The target is a MobA/VirD2-like nuclease domain-containing protein from Halobacteria, possibly just one domain of it. Its site spans several strands and the helix and loops beside them, mixing aromatic, polar and charged side chains.

Target sequence: MTTYLDTDYRDTGSGDLVNYIGREGDTPVCDRADRPMSDERKEQFVEKSERHQFERHMIISPENGNDLSNDELGRETRKTMEQFTKGRPTATYAYSVHRDTEHPHAHVAMTGEKTDLYMDKGDIEETREHANERMVERSRYRNRRQEQERENERKNQEQELEDERRRASGRGR

Starting minibinder, 64 residues: MTEYSRRFARSYLPAISRSKQSLESKVYRLLEWSKKARKVFLQVALEEGGFPEEVVEALKELVK

All structures and binding outcomes here are predicted rather than measured. Each design is compared with the reference, the best binder so far. Residues belong to the binder unless marked as the target's.

The first design is Y4->K + W33->F. Y4, in helix 1, touches target T2 and R128, while the loop residue W33 lies against a patch including target R10, Y20 and H57. The change seems to hurt predicted binding. No reliable pose emerges, and the two mutations cannot be judged separately.

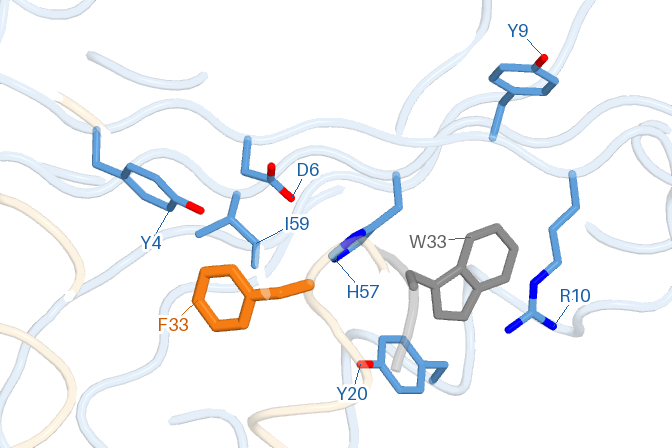
W33->F overlaid on the earlier pose, with the old side chain gray, the new one orange and target residues, including R10, Y20 and H57, blue. Throughout, dashed lines are the polar contacts of just the one model drawn; the text counts only contacts that most of the models share.

Y4->D + S19->Y replaces the same tyrosine and a loop serine that hydrogen-bonds to the backbone of target D100. According to the structural model, the pair decreases binding. The binder's placement is uncertain, and losing either residue's contacts could be responsible.

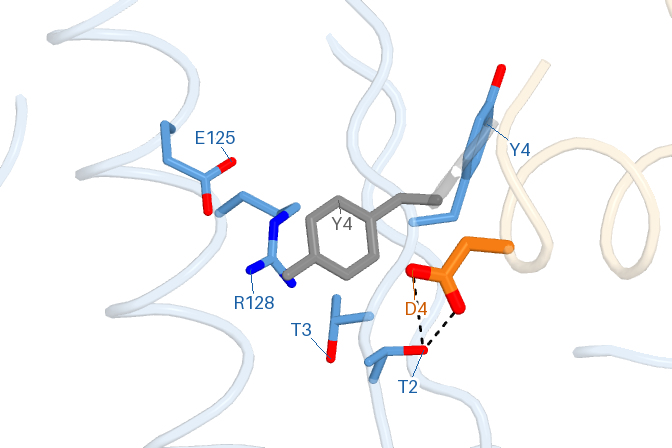
Y4->D beside target T2, Y4, E125 and R128.

S34->E, which alters a loop serine hydrogen-bonded to target D6, is compared with the reference. Its predicted binding is far worse, with no dependable pose. Glutamate probably brings too much length and an unwelcome negative charge next to target D6 and D8.

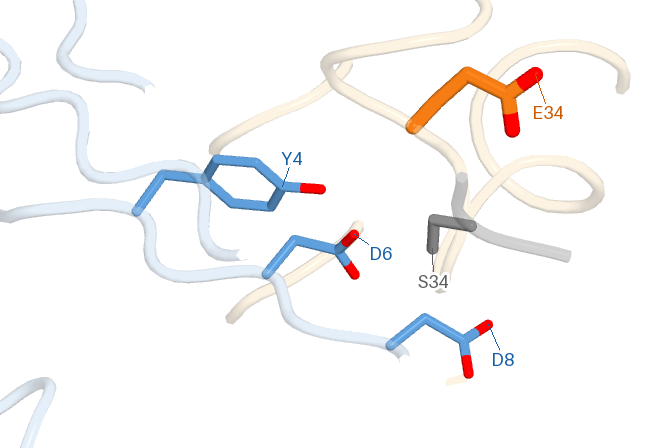
S34->E overlaid on the earlier pose, with target Y4, D6 and D8.

L31->K changes a helix 2 residue with no steady target contact. Here, computed binding is stronger than that of the reference, and the mutation is kept. K31 only grazes target Y20, so its own contacts explain little. The benefit may be indirect: S5, Y28 and R29 gain packing against target Y4, R23 and D100, respectively, although some other contacts lapse.

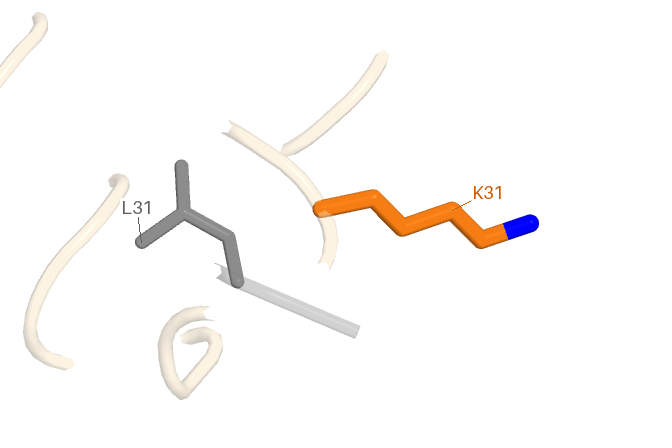
L31->K, with no target residue near enough to show.

R7->P replaces a helix 1 arginine that forms a salt bridge with target E63. The change seems to hurt predicted binding badly, and the pose is unresolved. Proline cannot make that charge pair and, lacking a backbone amide hydrogen, probably distorts the helix too.

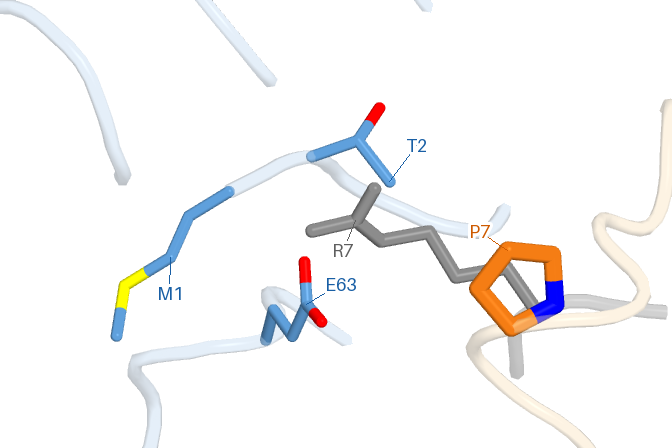
R7->P overlaid on the earlier pose, with target M1, T2 and E63.

In P14->K + Q21->K, the helix 1 proline has no lasting target contact, and the loop glutamine hydrogen-bonds to the backbone of target D100. In the model, the pair increases binding and becomes the reference. K21 forms a salt bridge with target E24, while K14 just reaches target E102. The pose shifts, taking binder Y4 from target R128 toward target Y4 and S61. Lysines plausibly suit these acidic loops, and removing proline may steady the helix, but neither mutation is tested alone.

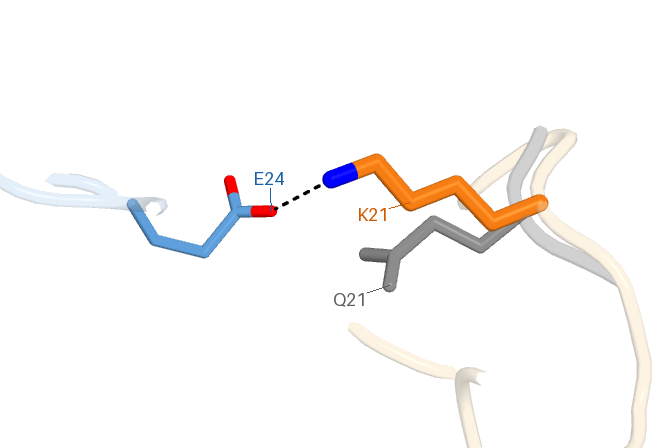
Q21->K beside target E24, with the old binder overlaid on the new pose.

Y12->I, at a helix 1 tyrosine resting on target T101, is weighed against this reference. Predicted binding is much worse, and the binder cannot be placed with confidence. Isoleucine branches close to the backbone and may fit this helical position poorly, so the missing ring need not be the cause.

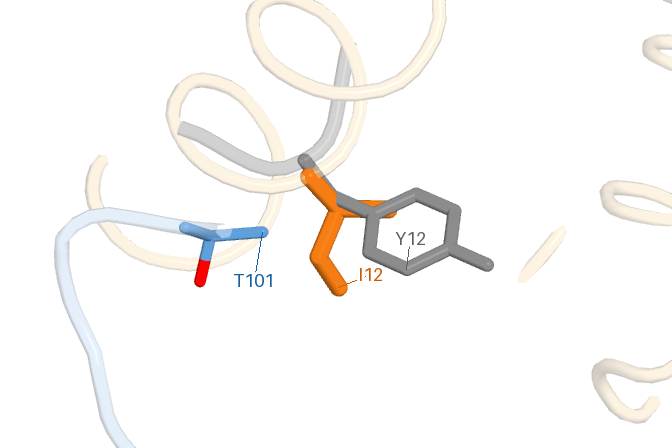
Y12->I overlaid on the earlier pose, with target T101.

Y4->K removes a ring now nestled among target T2, Y4, S61, P62, E63 and H103, with hydrogen bonds to target S61 and the backbone of target P62. Computed binding is far weaker than the reference's. There is no trustworthy pose, but a flexible, charged chain presumably cannot reproduce tyrosine's flat packing and well-placed hydroxyl.

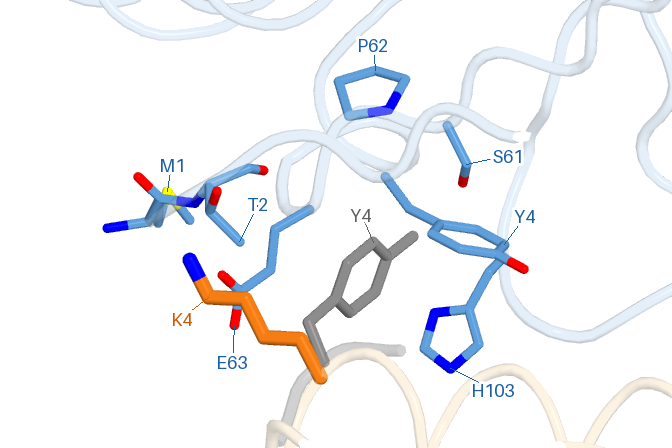
Y4->K overlaid on the earlier pose, with target Y4, S61, P62 and H103.

R29->I + S34->Q alters a helix 2 arginine paired with target D100 and the serine that hydrogen-bonds to target D6. The change appears very harmful to predicted binding. I29 lies against target Y20 and keeps a backbone hydrogen bond to it, but the salt bridge is gone. Q34 touches target T7 and D8 without bonding to target D6. Either loss could matter, though the result echoes S34->E in suggesting that this loop needs a short side chain.

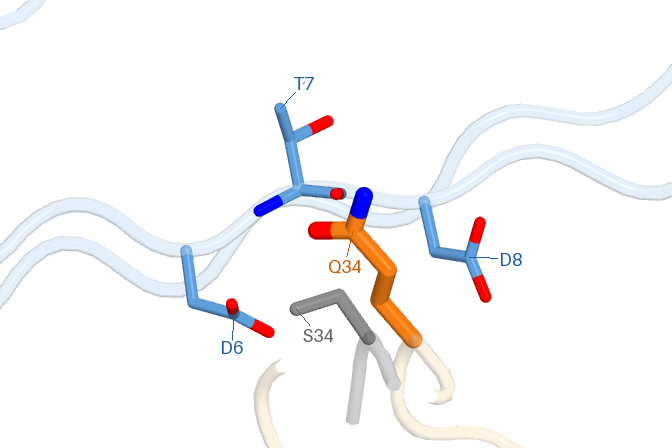
S34->Q with target D6, T7 and D8.

Y4->S puts a small side chain in place of the ring held between target Y4, S61, H103 and their neighbors. According to the model, it sharply decreases binding. S4 touches only target T2, the pose shifts, and F8 loses contact with target H105. Serine has a hydroxyl but is apparently too short to deliver it where tyrosine does.

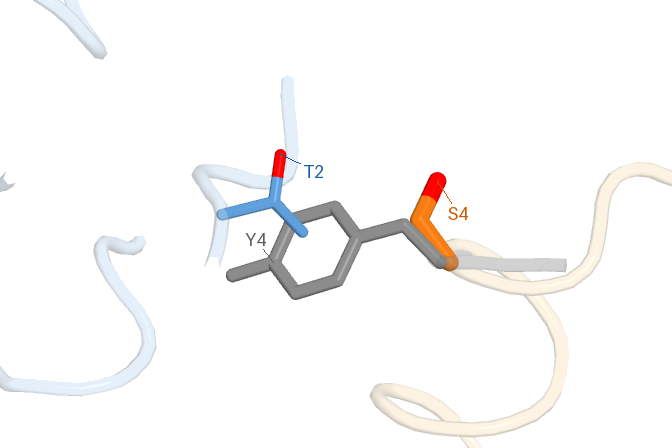
Y4->S near target T2, with the old binder overlaid on the new pose.

Y4->S + Y28->R also replaces a helix 2 tyrosine that leans on target Y20. Against the reference, its modelled binding is judged far worse. R28 forms a salt bridge with target E24, but the pose shifts and S4 again reaches only target T2. The new charge pair seems unable to offset the lost aromatic contacts.

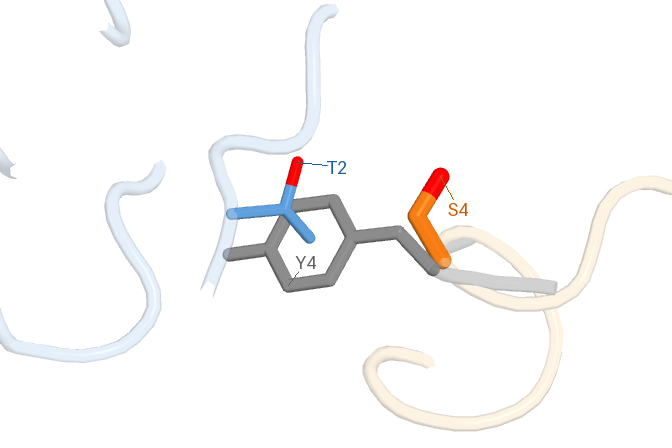
Y4->S from this pair beside target T2, with the old binder superimposed on the new pose.

Y4->H + S11->Y changes the tyrosine bonded to target S61 and a helix 1 serine bonded to the backbone of target E102. Expected binding is much weaker than the reference's, and no clear pose results. Histidine may lack tyrosine's reach, or the bulk at position 11 may crowd the target loop.

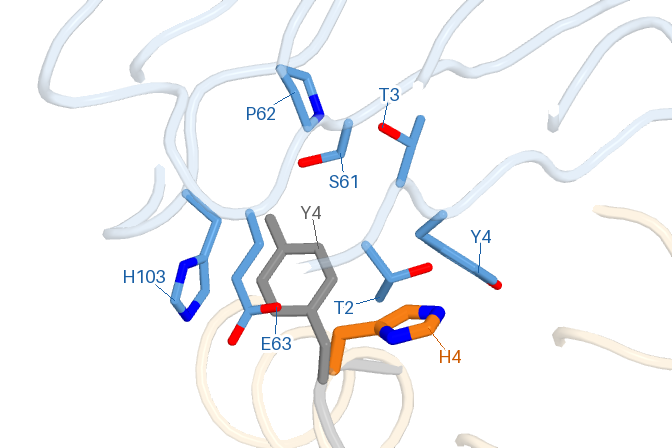
Y4->H overlaid on the earlier pose, with target Y4, S61, P62 and H103.

Y4->S + S5->M alters two helix 1 neighbors that both touch target Y4. The change seems to hurt greatly in the prediction. In a shifted pose, S4 retains only target T2 and M5 scarcely meets target Y4. A larger hydrophobic neighbor apparently cannot stand in for the ring.

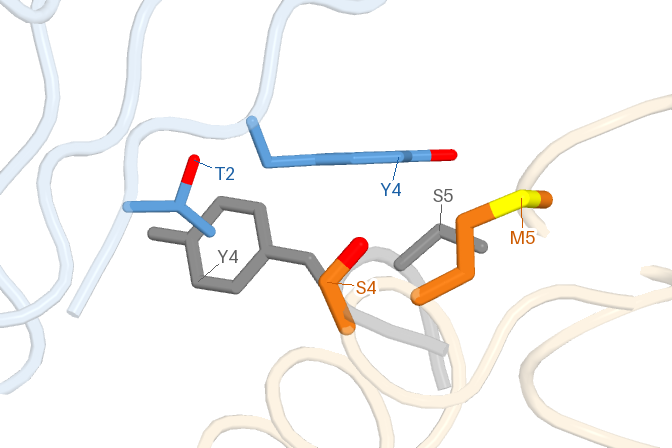
Y4->S + S5->M with target T2 and Y4, the old binder overlaid on the new pose.

In Y12->S + E32->Q, the tyrosine touches target T101, while the helix 2 glutamate rests on target Y20 and makes a backbone hydrogen bond with target H57. The model indicates increased binding, and both mutations are carried forward. Q32 keeps those contacts and adds a hydrogen bond to target R10. S12 only brushes target T101, and F8 gains packing on target I59. The added contacts may help, as may shedding negative charge at a largely acidic site, but the credit belongs to the pair.

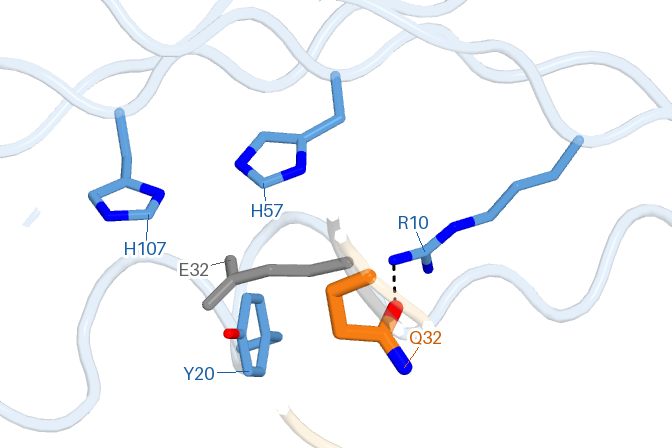
E32->Q with target R10, Y20, H57 and H107.

W33->L replaces the loop tryptophan, which now lies against target Y4 and I59. Compared with the reference, its predicted binding is better, so it is kept. L33 makes only glancing contact with target D6, D8 and I59, while K14 gains a salt bridge with target E102. Leucine's own contacts do not explain the gain, though less bulk may let the binder settle more easily.

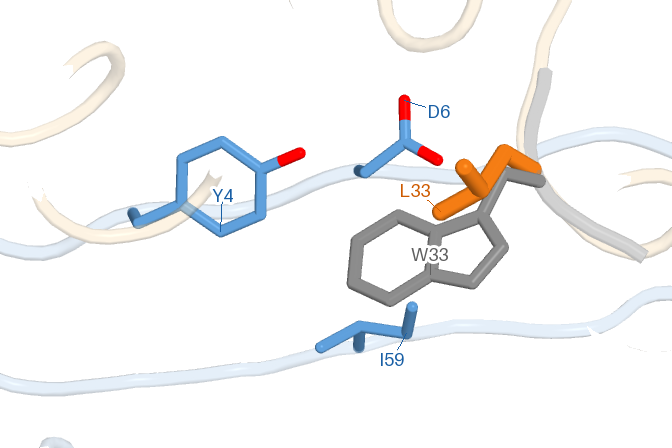
W33->L with target Y4, D6 and I59.

Y4->S + Q32->Y replaces the tyrosine beside target S61 and the glutamine that meets target R10, Y20 and H57. This variant's computed binding is weaker than that of the reference. The binder adopts a different pose, with S4 hydrogen-bonded to target D16. Y32 sits among target Y4, I59, S61, H103 and H105 and hydrogen-bonds to target S61. The new tyrosine thus occupies part of the vacated patch, suggesting that this surface favors such a ring.

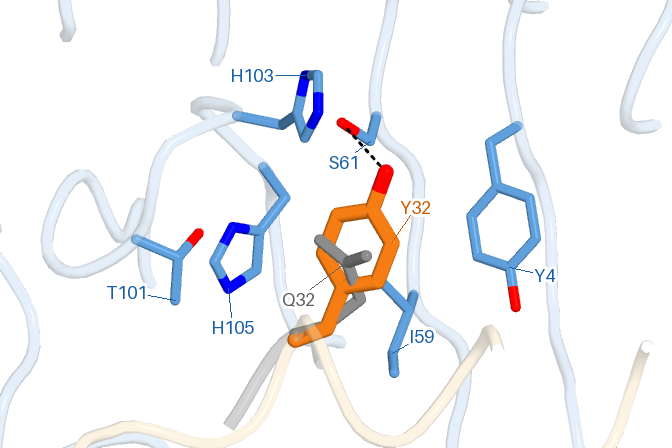
Q32->Y with target Y4, I59, S61, H103 and H105, the old binder overlaid on the new pose.

The best design overall carries Y12->S + P14->K + Q21->K + L31->K + E32->Q + W33->L. It is predicted to bind far better than the start, and its interface is modelled with confidence.

Best sequence: MTEYSRRFARSSLKAISRSKKSLESKVYRLKQLSKKARKVFLQVALEEGGFPEEVVEALKELVK

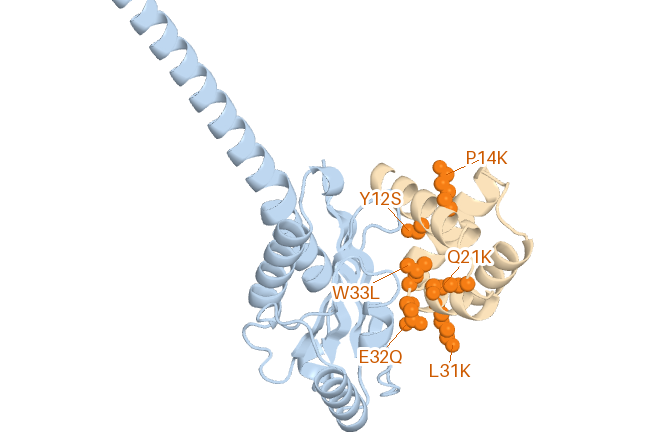
The whole complex, with the target pale blue, the binder pale orange and side chains that differ from the start as orange spheres.

The predictions favor, most clearly, a tyrosine at binder position 4, whose ring packs among target Y4, S61 and H103 and which hydrogen-bonds to target S61 and P62. F8 extends that aromatic surface to target I59 and H105, though it is never mutated. Around this center, the favored design meets acidic loops with basic side chains: R7, K14, K21 and R29 pair with target E63, E102, E24 and D100, respectively. Y28 and Q32 cover target Y20, and a short serine at 34 hydrogen-bonds to target D6. The models also prefer lysine to leucine at 31 and leucine to tryptophan at 33, and they accept serine at 12 alongside Q32. They argue against replacing binder Y4, lengthening or acidifying position 34, and placing proline at 7 or isoleucine at 12.